# Mutating a nanobody against a BRCT domain-containing protein

The target is a BRCT domain-containing protein from a Dehalococcoidia bacterium: MAEKVETEKLPLAGKEFVITGRLESLSRQEAEEKIKALGGTAKDNVTKKTTYLVRGADPGGTKLVKAQELGTPQIDEKELLRILEGKS

The starting nanobody, numbered sequentially along its chain: QVQLQESGGGLVQAGGSLRLSCAASGNIYSLDVMGWYRQAPGKEREFVAAISRSGITNYADSVKGRFTISRDNAKNTVYLQMNSLKPEDTAVYYCASDQDSYWGQGTQVTVSS

The predicted pose of the binder on its target:
Amino acid sequence: MAEKVETEKLPLAGKEFVITGRLESLSRQEAEEKIKALGGTAKDNVTKKTTYLVRGADPGGTKLVKAQELGTPQIDEKELLRILEGKS
Amino acid sequence: QVQLQESGGGLVQAGGSLRLSCAASGNIYSLDVMGWYRQAPGKEREFVAAISRSGITNYADSVKGRFTISRDNAKNTVYLQMNSLKPEDTAVYYCASDQDSYWGQGTQVTVSS
């Protein structure tokens, strides 16, 4: 039963994240691995497919401008952690 | 591939002005957002300003009102007009493009008191 969980039913299925800046609680790689474990994807660049731009400390302002241009929602690290822990 | 070439750095007295340029060449059709970062000795690189092809801008709080970013899309060149310069603006200024995938070599800006 547990081994038949389909990826499309996972909490972040179909969600794409871009992380900019430094995270305090975990490395970028750890965050990306947790996103993938929940069925999401992590990308380097903001596109029309991006669900959230995650803003860490000292974010790259060029990604912020792209997100603003496309209307991409921005979340901070606390919001990301709530999502990853299932407490949204 | 994209090459970014900065120019316009130098030595200037506090209160003075400099204008930096960043010209892009190569596979420029994919370029949208271009911007500037800076790094002072012993500090982490920090964002300064960015501009999209359509003219959306963002500035670091430390430079708002003193620096103006602009671009000439026909020349694929971005400009940073730096006014009311302070010794704290002393840094190597780097141009970046394609959401920070391409970087220039940097140009030194030194502001003497």
């Amino acid at each position: 039963m547990a081994e038949k969980v389909e990826t499309e039913k996972l909490p972040l299925a179909g969600k794409e994240f871009v992380i900019t800046g430094r995270l305090e609680s975990l490395s970028r790689q750890e965050a990306e691995e947790k996103i993938k474990a929940l069925g999401g994807t992590a990308k380097d660049n903001v596109t029309k497919k991006t669900t959230y731009l995650v803003r860490g400390a000292d974010p790259g302002g060029t990604k912020l401008v792209k997100a603003q241009e496309l209307g991409t929602p921005q979340i901070d690290e606390k919001e990301l952690l709530r999502i990853l822990e299932g407490k949204s | 591939q994209v090459q970014l070439q900065e120019s316009g750095g130098g030595l200037v007295q506090a209160g003075g002005s400099l204008r930096l340029s960043c010209a892009a060449s190569g596979n420029i059709y994919s370029l949208d957002v271009m911007g500037w970062y800076r790094q002072a000795p012993g500090k982490e690189r920090e964002f300064v300003a960015a501009i999209s092809r359509s003219g959306i801008t963002n500035y670091a709080d430390s430079v708002k009102g003193r620096f103006t970013i602009s671009r000439d899309n026909a020349k694929n060149t971005v400009y940073l007009q730096m006014n009311s310069l302070k010794p704290e603006d002393t840094a190597v200024y780097y141009c970046a493009s394609d959401q920070d995938s391409y970087w220039g070599q940097g140009t030194q800006v030194t502001v003497s008191s």

Every structure here, and every gain, loss or tie, is a computational estimate rather than a measurement.

## Round 1: Ala50→Tyr, Asp100→Leu

Together, Ala50→Tyr and Asp100→Leu bring a large predicted loss of binding, with no reliable pose. In the parent, the best design so far, CDR2's Ala50 nestles against the target's helical Thr62 and Val65, while CDR3's Asp100 hydrogen-bonds to Thr62. Tyrosine may be too bulky, and leucine cannot make that bond; either could be responsible.

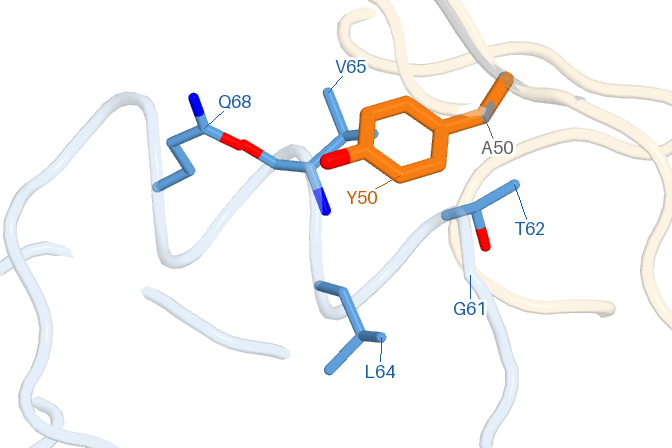
Ala50→Tyr overlaid on the parent's pose near target Thr62 and Val65, with the old side chain gray, the new one orange and target residues blue. The close-ups each come from a single predicted structure, whose polar contacts are dashed; the text goes by what most predictions agree on, which may be fewer bonds.

## Round 2: Asn58→Leu

Here's the deal with Asn58→Leu in CDR2: it is predicted to bind better. Asparagine only grazes the target's Gly61, Leu64 and Val65, whereas leucine settles against all three. A nonpolar side chain likely suits this greasy patch. This variant becomes the parent.

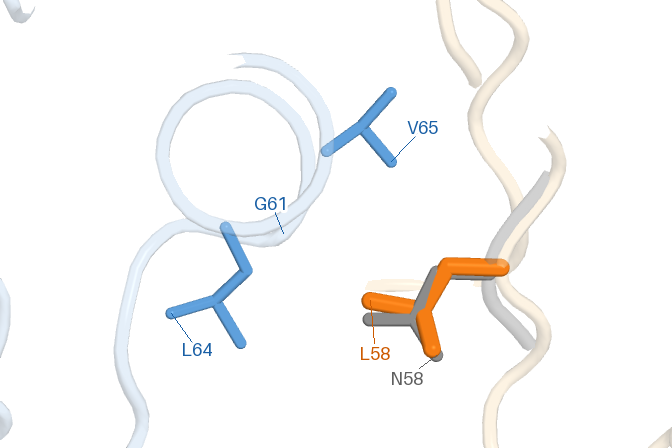
Asn58→Leu beside target Gly61, Leu64 and Val65.

## Round 3: Asp100→Glu

For Asp100→Glu, the predicted outcome is lower affinity. The longer side chain adds hydrogen bonds with the target's Thr62, a salt bridge to Lys63 and contact with Gly60, which the binder's framework Tyr37 stops touching. These mostly richer contacts don't explain the loss, and the parent stays.

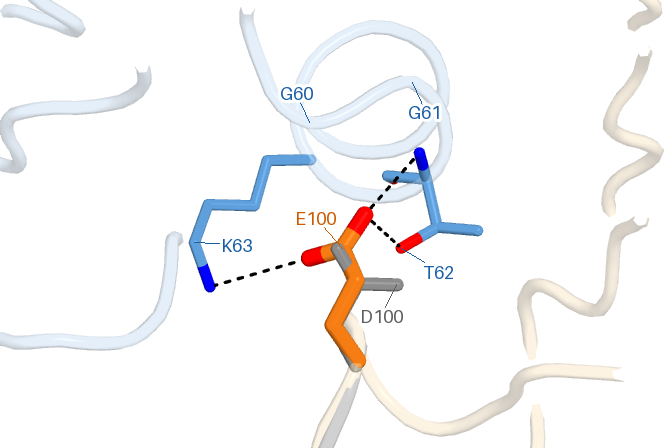
Asp100→Glu beside target Gly60, Gly61, Thr62 and Lys63.

## Round 4: Ala50→Met, Ser52→Lys, Ser54→Asn, Ile56→Tyr

These four CDR2 mutations are expected to lower affinity sharply, and they yield no trustworthy pose. In the parent, both serines hydrogen-bond to the target's Glu69, and Ile56 lies across Val65, Gln68 and Glu69. Every replacement is larger, so crowding against the helix is plausible.

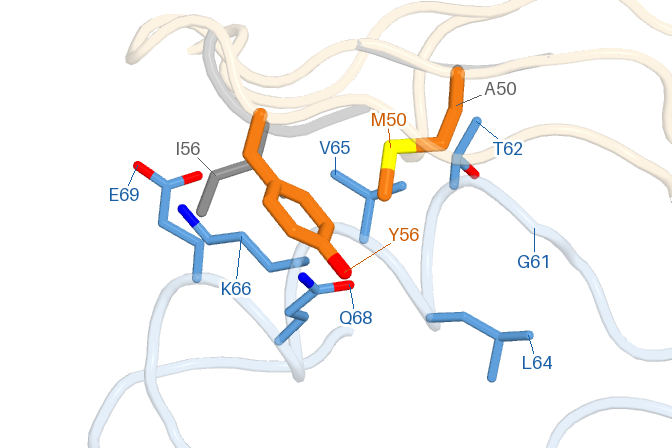
Ile56→Tyr and Ala50→Met overlaid on the parent's pose, near target Thr62, Val65, Gln68 and Glu69.

## Round 5: Ser52→Gly

With Ser52→Gly, modelled binding comes out level with the parent. The serine's hydrogen bond to the target's Glu69 disappears, but the backbones of binder Arg53 and Ser54 bond to that glutamate, perhaps compensating. The parent keeps its serine.

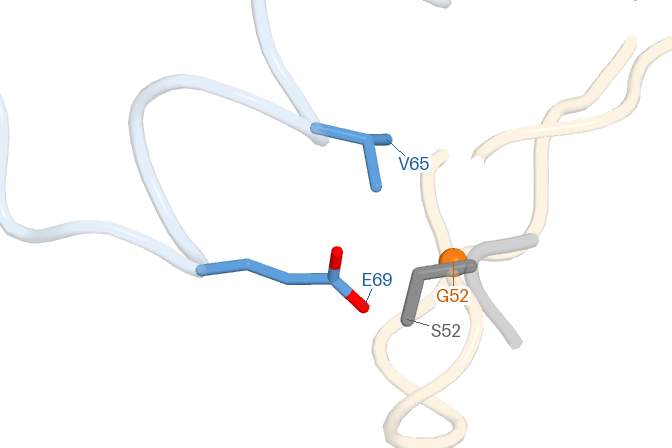
Ser52→Gly beside target Val65 and Glu69.

## Round 6: Asp32→Leu, Met34→Thr, Ser54→Tyr, Ser101→Arg

This variant is predicted to bind worse. Leu32 in CDR1 gives up the aspartate's salt bridge to the target's Lys66. Tyr54 leans on Glu69 instead of hydrogen-bonding to it, and binder Ser52 loses its bond there too. Positions 34 and 101 remain peripheral, so the lost polar contacts are the likelier cause.

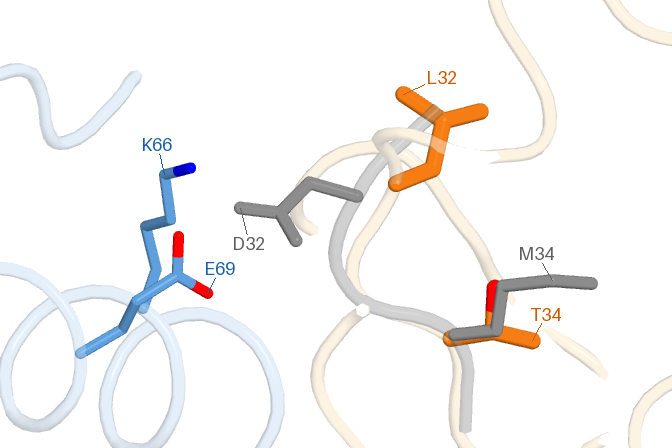
Asp32→Leu and Met34→Thr, with target Lys66 and Glu69.

## Round 7: Asp98→Asn, Asp100→Glu

The prediction for this CDR3 pair is a gain in affinity. Glu100 rests on the target's Gly60 and Thr62 and hydrogen-bonds to Thr62 and the Gly61 backbone. Binder Gln99 adds a backbone bond to Thr62, while Tyr37's Gly60 contact and Ser52's Glu69 bond go.

Glu100 alone lost in round 3, so Asn98 makes the difference despite only brushing the target. Removing a nearby negative charge may help the glutamate settle. Both mutations join the parent.

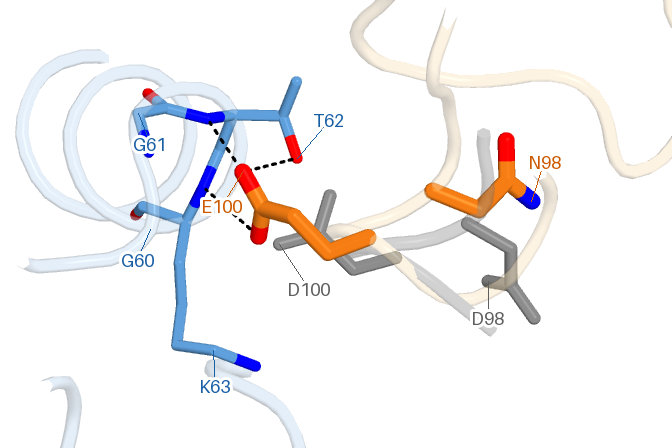
Asp100→Glu and Asp98→Asn, with target Gly60, Gly61, Thr62 and Lys63.

## Round 8: Asp32→Tyr, Leu58→Thr

Asp32→Tyr with Leu58→Thr is expected to weaken binding greatly, leaving no dependable pose. Tyrosine cannot form the salt bridge to the target's Lys66, and threonine offers less nonpolar surface to Leu64 and Val65. Their separate costs are unknown.

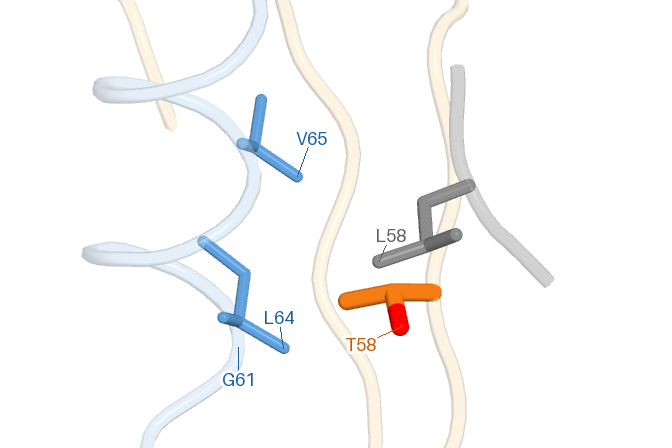
Leu58→Thr beside target Gly61, Leu64 and Val65.

## Round 9: Ser54→Glu, Ile56→Asp, Asn98→Leu, Glu100→Thr

Computed binding for this set falls far below the parent's, and the pose is uncertain. Glu54 and Asp56 would put negative charges beside the target's Glu69, inviting repulsion. Thr100 is probably too short to reproduce the glutamate's bonds around Thr62, and Leu98 removes its partner from round 7.

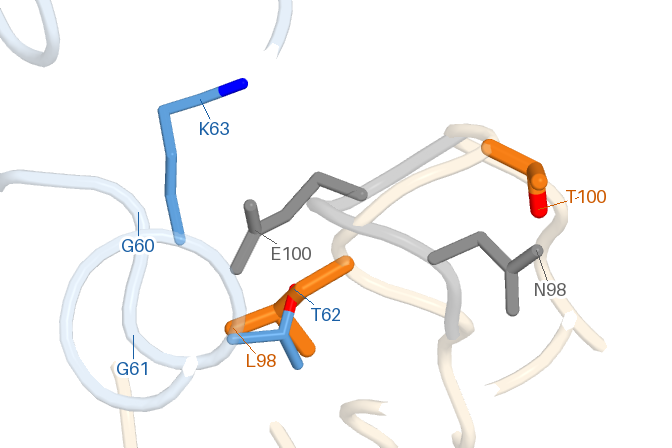
Glu100→Thr and Asn98→Leu overlaid on the parent's pose, near target Gly60 through Lys63.

## Round 10: Arg53→Phe, Ser54→Pro

This CDR2 pair is predicted to bind less well. Arg53 skims the target's Glu69, while Phe53 makes no lasting contact. Pro54 touches Glu69 but cannot donate the serine's hydrogen bond. Losing a donor and a positive charge near that carboxylate may both hurt.

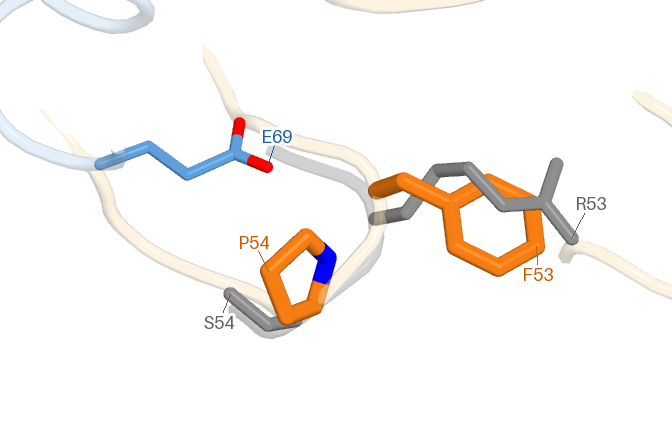
Ser54→Pro and Arg53→Phe near target Glu69.

## Round 11: Asp32→Asn, Gln99→Met

For Asp32→Asn with Gln99→Met, the forecast is a steep drop in affinity, without a credible pose. The parent's Gln99 sits among the target's Asn45, Val46, Lys63 and Lys66, hydrogen-bonding to the Val46 backbone. Methionine lacks that amide, and Asn32 lacks the charge that pairs with Lys66. Similar size is apparently not enough in at least one position.

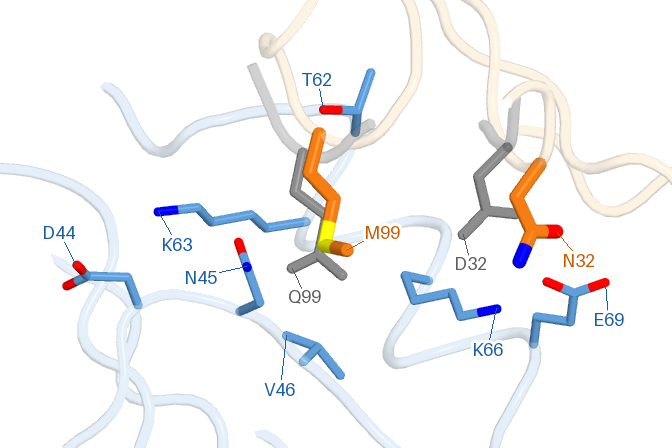
Gln99→Met and Asp32→Asn, with target Asn45, Val46, Lys63 and Lys66 among the residues drawn.

## Round 12: Thr57→Ile

Thr57→Ile in CDR2 is expected to leave affinity about the same. Threonine scarcely reaches the target's Gln68, and isoleucine has no steady contact, so little seems at stake. The parent is unchanged.

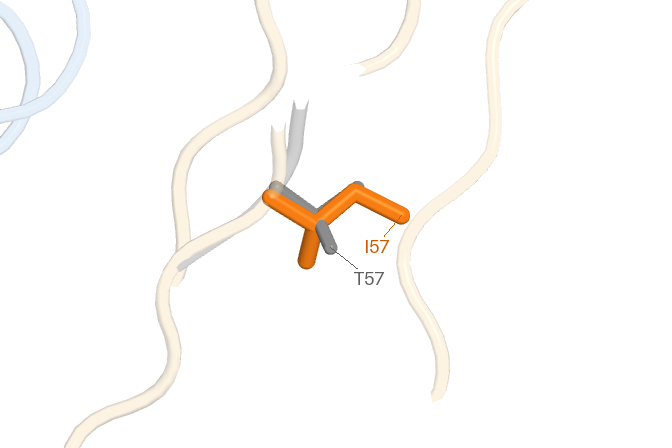
Thr57→Ile, with no target residue close enough to draw.

## Round 13: Ser52→Thr, Arg53→Tyr

Modelled binding for this pair is weaker than the parent's. Thr52 gains contact with the target's Val65 and a hydrogen bond to Glu69, but Tyr53 finds no partner. Meanwhile, binder Gln99 and Glu100 lose hydrogen bonds with Gly61 and Thr62. A local gain in CDR2 may come at CDR3's expense.

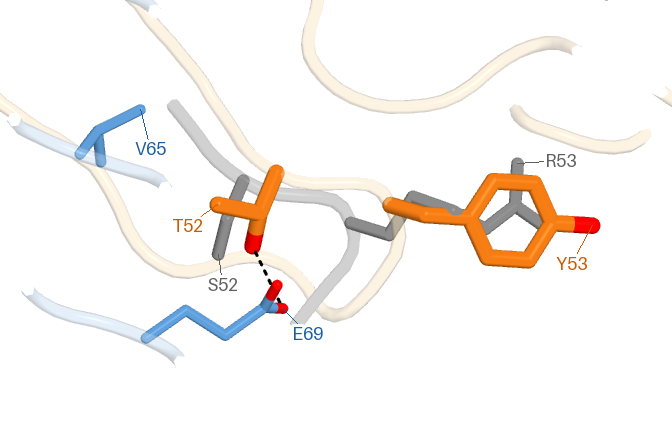
Ser52→Thr and Arg53→Tyr near target Val65 and Glu69.

## Round 14: Tyr29→Phe, Leu31→Val, Thr57→Ile, Ser101→Arg

This combination is predicted to bind more tightly. None of the new side chains touches the target steadily, yet binder Ser52 regains its hydrogen bond to Glu69 and Gln99 gains one to Lys63. The effect seems indirect, perhaps through loop shape, and no single mutation can be credited. All four carry forward.

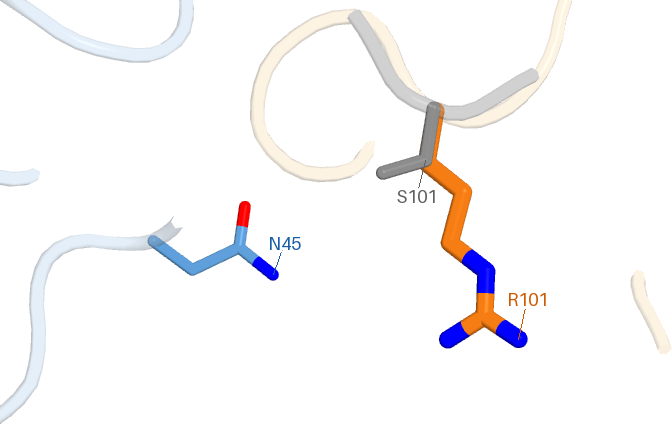
Ser101→Arg near target Asn45.

## Round 15: Phe29→Tyr, Ser30→Ile, Asn98→Asp, Glu100→Asp

The predicted result of these four mutations is reduced affinity. Positions 29 and 30 stay clear of the target. Asp100 keeps a hydrogen bond to the target's Thr62 but loses the glutamate's bonds to the backbone of Gly61, Thr62 and Lys63. Binder Tyr37 picks up contacts with Gly60 and Thr62, apparently too little to offset undoing round 7.

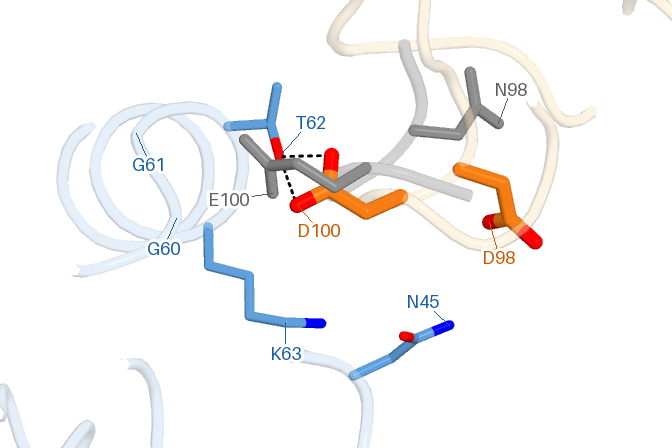
Glu100→Asp and Asn98→Asp, with target Asn45 and Gly60 through Lys63.

## Round 16: Asp32→Glu, Val33→Ile, Ile51→Val, Ile56→Trp

This set is expected to cut affinity substantially. Glu32 keeps the salt bridge to the target's Lys66 but loses the close packing, while Ile33 retains valine's contacts. Val51 loses a faint touch on Val65, and Trp56 meets Gln68 and Glu69 but no longer Val65. Binder Gln99 and Glu100 also rearrange their bonds to Lys63. Poorer coverage of Val65 may contribute, though the contacts don't fully explain so large a drop.

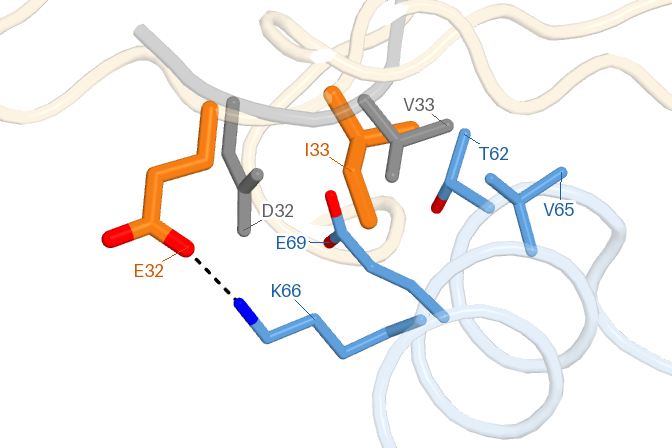
Val33→Ile and Asp32→Glu near target Thr62, Val65, Lys66 and Glu69.

## What this target wants

The best design comes from round 14, with a confidently modelled interface and far better predicted binding than the start: QVQLQESGGGLVQAGGSLRLSCAASGNIFSVDVMGWYRQAPGKEREFVAAISRSGIILYADSVKGRFTISRDNAKNTVYLQMNSLKPEDTAVYYCASNQERYWGQGTQVTVSS

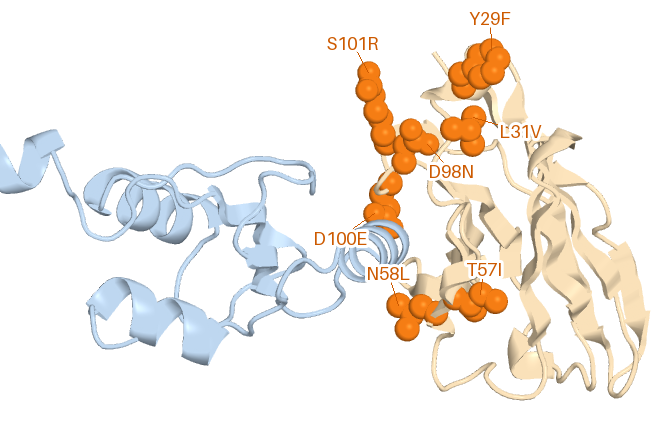
The final complex, with the target pale blue, the binder pale orange and side chains that differ from the start as orange spheres.

The predictions favor compact nonpolar side chains along the target's helix. Binder Leu58, the clearest single gain, covers Leu64 and Val65, while Val33, Ala50 and Ile56 cover the face from Thr62 to Glu69. Framework Tyr37 and Phe47 meet Gly61.

Around that core, they favor matched polar groups: binder Asp32 for the target's Lys66, Gln99 for Lys63 and the Val46 backbone, and Glu100, paired with Asn98, for the start of the helix. The target's Glu69 suits a small hydrogen-bond donor at binder position 54, while position 52 tolerates serine or glycine.

The predictions argue against bulk at binder positions 50 and 56, extra negative charge near the target's Glu69, and replacing binder Asp32, Arg53, Ser54 or Gln99. Those changes all came in groups, so each warning is an inference.